Scientist: The target is a DinB-like domain-containing protein from Paenibacillaceae: MSHFVIDQLGFVRRQTIEYAKNMNDSASEIVPTGLKNHIKWNLGHMYVVHEKFAFQLTGHETQYPDTFNLLFDPGTKPSDWTIEPPPLSEIIDLLIEQIERVEQILASKMKEEVNPPYKSSIGLLFIQVEQLLAFLIYHEAMHFATIKNINRLLIHTPGSTDTAPA

The starting minibinder is: SMEDMVNEDQRAFGALLYALYRQAMEEAGGAASKAEVEENYEEMVADMNSKFDEQREQVRAAEQ

Co-folded model of the target and the binder:
């Protein structure tokens, strides 16, 4: 019938999109005092990690713009950017398209093996597609929590009012 | 408060992790596979707790 992991991944993605889709684009680019990234970075980062875990590591074609590696790969941050990021609405559209591709391509392949097995930076070992997608639930939920925390910090301490009109 | 909201986010995240753990344990076919599922869950919980500790520090600093 349904795949628990696919359903949960879709649920977390939809909550993330609903939270972020109406944010002001310039507000999504504000780095709160003491942090190194912003809401737009976290959304783009979720997209590129999702392409890696759902598609690249499972032997399927990835579909992200070449510039997304420079902007959103692990270890990047907005202060290092040498190119303009896309508008927030473009990232939201990509996130919507991406979860549809995951469901369409991988729902029938959950028990397939990952070859070679992948070991994440926190030491998790992934040998099946389902395990990679379960990690994506964790990864996206954590970045969603980060996005919410950044937004709360911006509301409490609007340090960007002198640089970006609302 | 912002710290209360971080705490609530952590509780929701923990419930998600536990649901993933229960599903993985239900699908595990033997003792070695179950041991691996438990070890992964423990590592994810530790990572979660560390990340939310950082968020609490950030909101506390912002309130000062």
């Amino acid at each position: 019938m349904s795949h628990f992991v696919i359903d949960q991944l879709g649920f977390v993605r939809r909550q993330t999109i609903e939270y972020a889709k109406n944010m002001n684009d310039s507000a999504s680019e504000i780095v709160p005092t003491g942090l190194k990234n912003h809401i737009k970075w976290n959304l783009g980062h979720m997209y590129v990690v999702h392409e890696k875990f759902a598609f690249q590591l499972t032997g399927h074609e990835t579909q992200y713009p070449d510039t997304f590696n420079l902007l959103f790969d692990p270890g990047t941050k907005p202060s290092d950017w040498t190119i303009e990021p896309p508008p927030l609405s473009e990232i939201i559209d990509l996130l919507i398209e991406q979860i549809e591709r995951v469901e369409q391509i991988l729902a029938s392949k959950m028990k397939e093996e990952v070859n070679p097995p992948y070991k994440s930076s926190i030491g998790l070992l992934f040998i099946q597609v389902e395990q990679l997608l379960a990690f994506l639930i964790y990864h996206e939920a954590m970045h969603f929590a980060t996005i919410k925390n950044i937004n709360r910090l911006l509301i409490h301490t609007p340090g960007s009012t002198d640089t970006a009109p609302a | 408060s912002m710290e209360d909201m971080v705490n609530e986010d952590q509780r929701a995240f923990g419930a998600l992790l536990y649901a993933l753990y229960r599903q993985a344990m239900e699908e595990a076919g033997g003792a070695a596979s179950k041991a691996e599922v438990e070890e992964n869950y423990e590592e994810m919980v530790a990572d979660m707790n560390s990340k939310f500790d950082e968020q609490r520090e950030q909101v506390r600093a912002a309130e000062q």

Colleague: All the structures and outcomes here are computed predictions, not measurements.

Scientist: Binder Q58, in helix 2, rests against target L35 and hydrogen-bonds to target N149. How does Q58Y rate for binding?

Colleague: Very harmful, the prediction says, and the binder has no reliable placement. Tyrosine may be too bulky to reproduce glutamine's hydrogen bond.

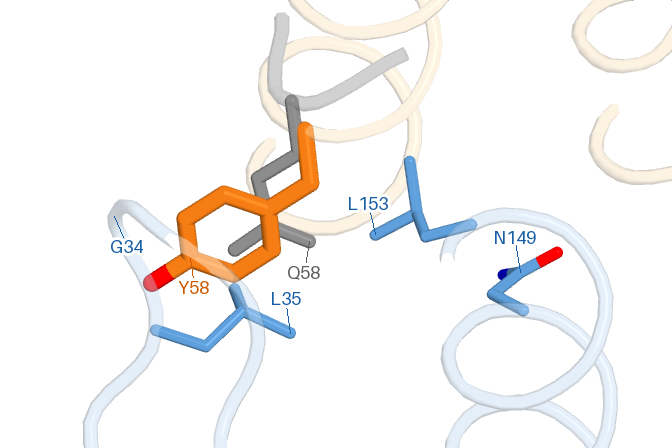
Q58Y, with the old side chain gray, the new one orange, and target G34, L35, N149 and L153 blue. The close-ups each come from a single predicted structure, whose polar contacts are dashed; some don't hold up in repeat predictions, and the text doesn't count them.

Scientist: Binder Q55 also lies against target N149. Does Q55R undermine the starting design?

Colleague: Yes, severely, leaving the predicted pose uncertain. A longer, positive side chain may be unwelcome on a target helix carrying K148 and R152.

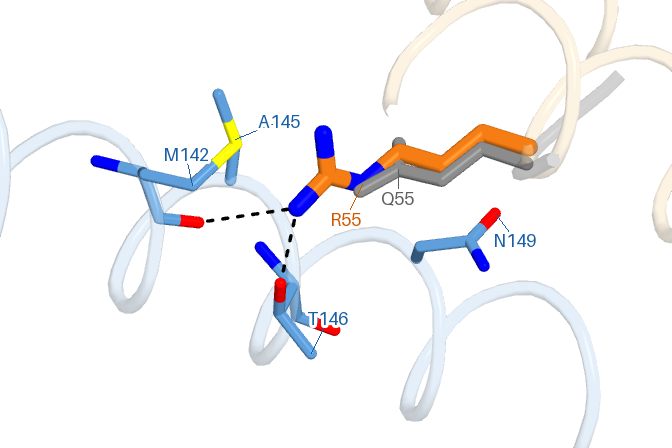
Q55R beside target M142, A145, T146 and N149.

Scientist: In helix 1, binder V6 grazes target N149 and R152, while Q23 contacts target F4. Would V6L/Q23M hurt binding?

Colleague: Yes, it's predicted to hurt badly. With no trustworthy pose, the contacts can't say which edit is responsible.

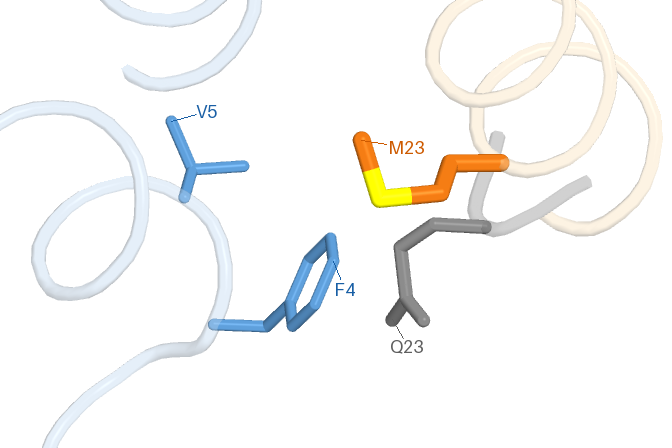
Q23M beside target F4 and V5.

Scientist: Binder F52 sits against target M142 and A145. Is binding better or worse after F52Y?

Colleague: Far worse in the prediction, with no settled pose. The added hydroxyl may lack a partner on this nonpolar patch.

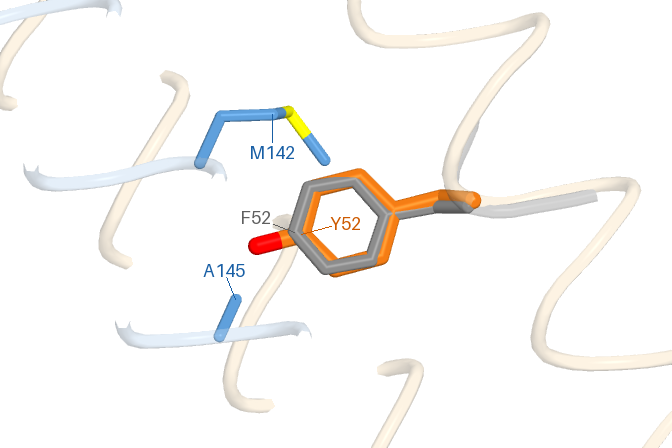
F52Y beside target M142 and A145.

Scientist: Binder M2, at the start of helix 1, leans on target R152 and H156. How would you rate M2D?

Colleague: Most likely very harmful, and the modelled placement is doubtful. Aspartate complements arginine's charge, but probably lacks the reach and nonpolar surface to replace methionine.

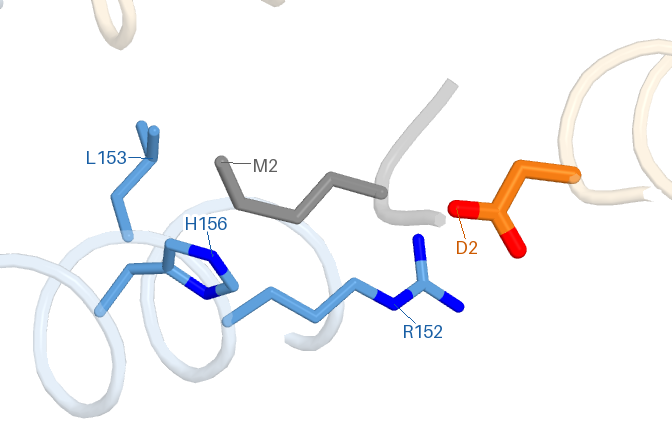
M2D overlaid on the earlier pose, beside target R152, L153 and H156.

Scientist: Binder M44, in helix 2, touches target L124 and Y138. Does M44F undercut what the working design does well?

Colleague: Yes, a large loss is predicted, without a dependable pose. A rigid ring may not fit where methionine can bend.

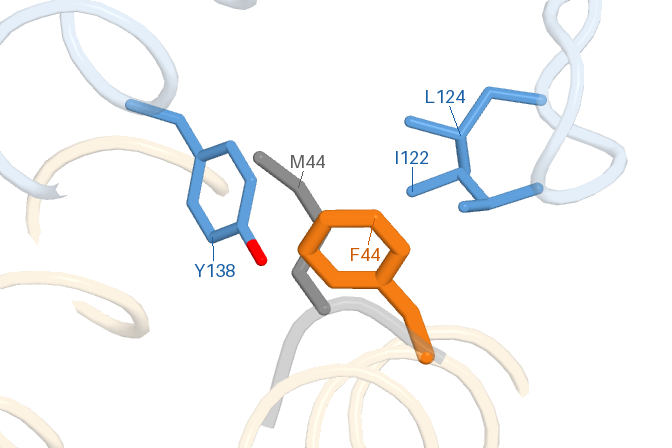
M44F overlaid on the earlier pose, beside target I122, L124 and Y138.

Scientist: Binder L20 contacts target I137, and M2 meets target R152 and H156. Would M2H/L20Y weaken the binder's hold?

Colleague: Yes, it's expected to weaken greatly, and the pose is unclear. Both edits replace nonpolar chains with more polar rings, so either could disturb packing.

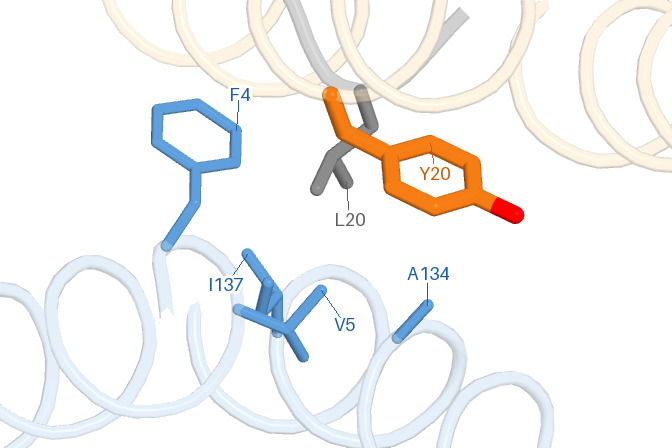
L20Y beside target F4, V5, A134 and I137.

Scientist: Binder E43, in helix 2, only brushes target I122, G123 and L124. Better or worse with E43L?

Colleague: Better, by prediction, so E43L joins the working design. Leucine settles against target G123 and L124, probably suiting that nonpolar strand better than a charged group. Binder N40 also gains a hydrogen bond to the target's L125 backbone, M44 reaches target F135, and D47 meets target I122.

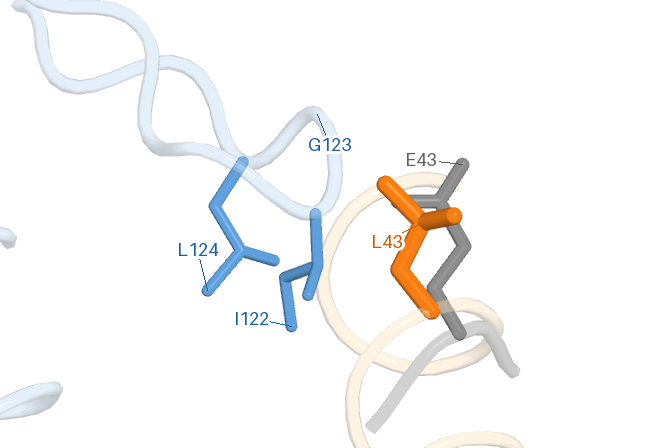
E43L beside target I122, G123 and L124.

Scientist: Binder D47 now touches target I122 and Y138, hydrogen-bonding to the latter, while E63 skims target H156. How does D47G/E63D rate?

Colleague: As very harmful, with no convincing pose predicted. Glycine removes the hydrogen-bonding side chain and may loosen helix 2, though E63D could contribute.

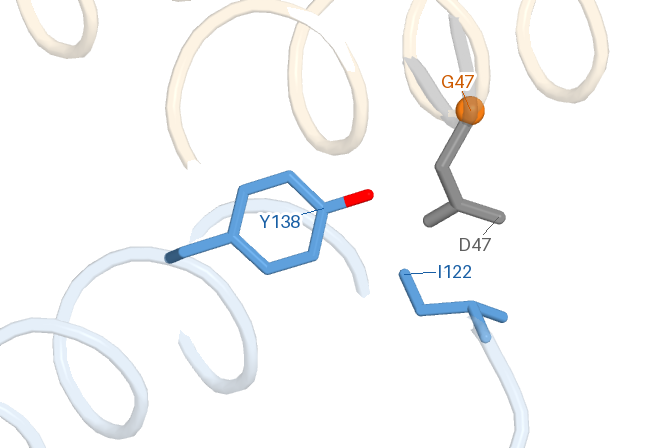
D47G overlaid on the earlier pose, beside target I122 and Y138.

Scientist: Binder Q58 still touches target L35 and hydrogen-bonds to target N149. Does Q58E undermine the working design?

Colleague: Yes, it's predicted to bind worse. Glutamate keeps the L35 contact but loses the hydrogen bond, perhaps because it cannot donate one as glutamine can. Packing also shifts elsewhere, with binder F52 leaving target A145.

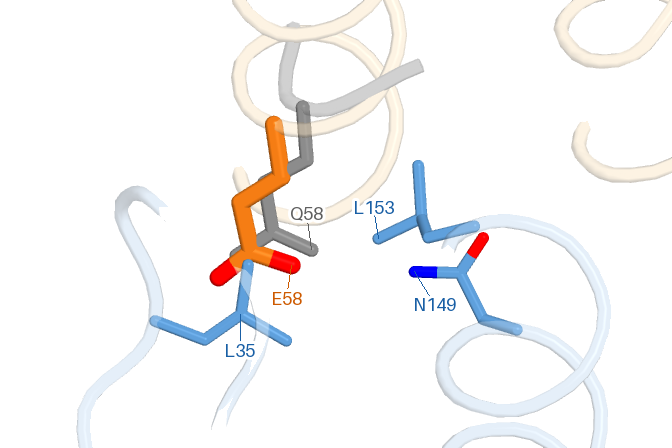
Q58E beside target L35, N149 and L153.

Scientist: Binder D9 forms salt bridges with target K148 and R152, and V59 hardly reaches target N149 and L153. Would D9E/V59L hurt?

Colleague: Yes, weaker binding is expected. E9 keeps the bridges and L59 meets target L153, but binder M2 loses that same residue, and Q55 loses a hydrogen bond to target T146. Either longer side chain might displace its neighbors.

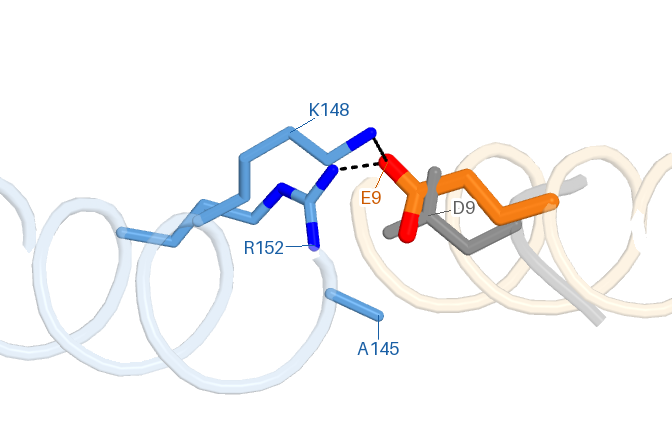
D9E beside target A145, K148 and R152.

Scientist: Binder M2 lies across target R152, L153 and H156, while A19 just grazes target F4. Is M2R/A19V better or worse?

Colleague: Much worse, according to the prediction. V19 contacts target F4, but R2 retains only target R152. Repulsion between the arginines is plausible, although the edits aren't separated.

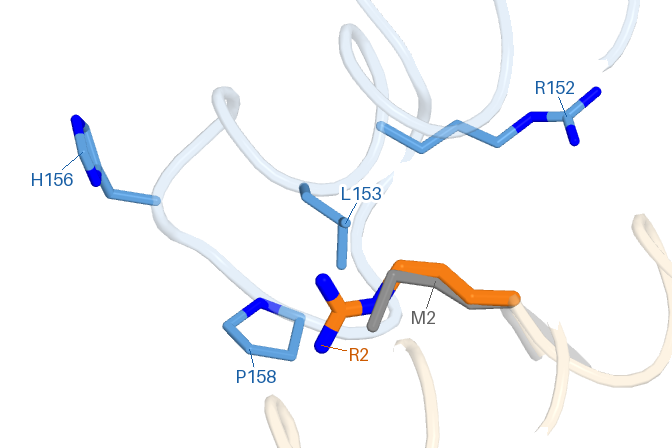
M2R beside target R152, L153, H156 and P158.

Scientist: Binder L16 rests on target I137, and V6 lightly touches target N149 and R152. What's your rating of V6L/L16F?

Colleague: Very harmful to predicted binding. L6 meets target N149, while F16 trades target I137 for F11 and V12 on another target helix. The ring may not fit leucine's place, but V6L appears in another poor design and could also be responsible.

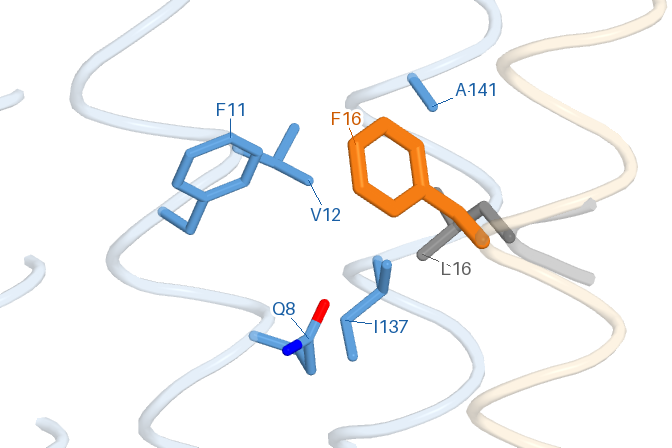
L16F beside target Q8, F11, V12, I137 and A141.

Scientist: Binder N40 contacts target L124 and hydrogen-bonds to the L125 backbone, while F52 covers target M142 and A145. Does N40H/F52L undermine the working design?

Colleague: Yes, heavily, and the prediction can't place the binder with confidence. Histidine might break the backbone bond, or leucine might underfill the ring's space.

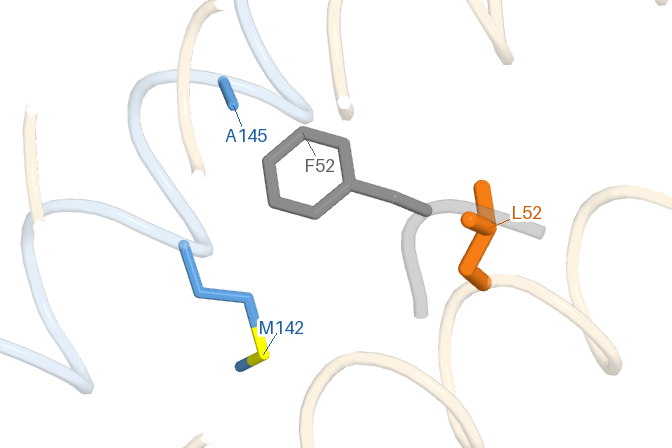
F52L beside target M142 and A145.

Scientist: With binder M2 on target R152, L153 and H156, and Q23 on target F4, would M2L/Q23Y hurt binding?

Colleague: No, little change is predicted, and the working design stays as it is. L2 keeps only target H156, whereas Y23 touches target F4, V5 and E130 and hydrogen-bonds to E130. Gains and losses may cancel.

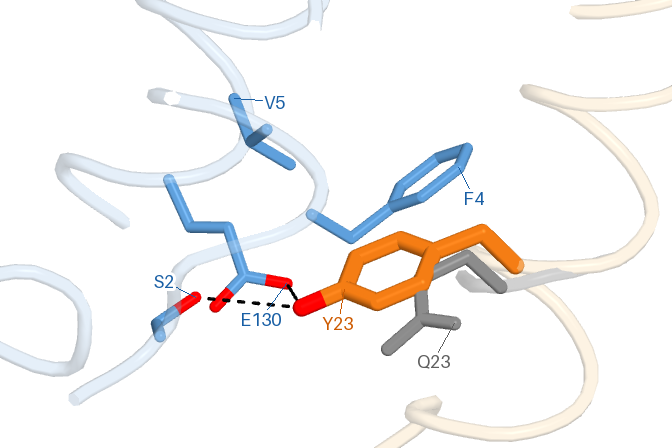
Q23Y beside target S2, F4, V5 and E130.

Scientist: In helix 1, binder M5 touches target R152, and F13 contacts target Y138, A141 and M142. Better or worse after M5D/F13V?

Colleague: Far better in the prediction, and both edits are kept. D5 still touches target R152, and V13 keeps target Y138 and A141. Binder D9 gains target A145, while binder L17 and the M48 backbone engage target Y138. Binder M44 leaves target F135, and D47 stops packing against target Y138 but keeps its hydrogen bond. Valine may let the helices settle closer, and aspartate may suit the positive surroundings even without a salt bridge. Neither edit can be credited alone.

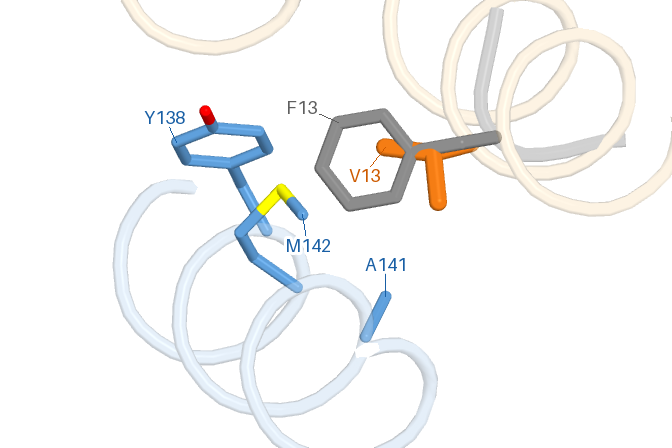
F13V beside target Y138, A141 and M142.

Scientist: Which design is best overall?

Colleague: M5D/F13V/E43L, predicted to bind far better than the start: SMEDDVNEDQRAVGALLYALYRQAMEEAGGAASKAEVEENYELMVADMNSKFDEQREQVRAAEQ

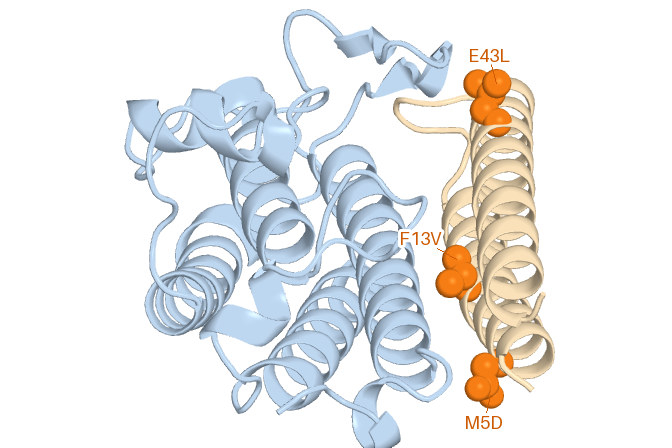
The final complex, with the target pale blue, the binder pale orange, and the M5D/F13V/E43L side chains as orange spheres.

Scientist: What does this target want from a binder?

Colleague: Along binder helix 1, the predictions favor aspartate at 9 facing target K148 and R152, and aspartate at 5 together with a compact valine at 13. They also favor keeping methionine at 2 against target R152, L153 and H156, and leucines at 16 and 20 against target I137.

On helix 2, they favor leucine at 43 and flexible methionine at 44 against target L124, with phenylalanine at 52 over target M142 and A145. Around that packing, polar binder residues supply hydrogen bonds: N40 to the target's L125 backbone, D47 to target Y138, Q55 to target T146 and Q58 to target N149.

They argue against aspartate at binder position 2, phenylalanine at 44, tyrosine at 52, arginine at 55, and tyrosine or glutamate at 58. Larger side chains at 6, 9, 16, 20 and 40, or glycine at 47, also look risky, though that evidence comes only from paired edits.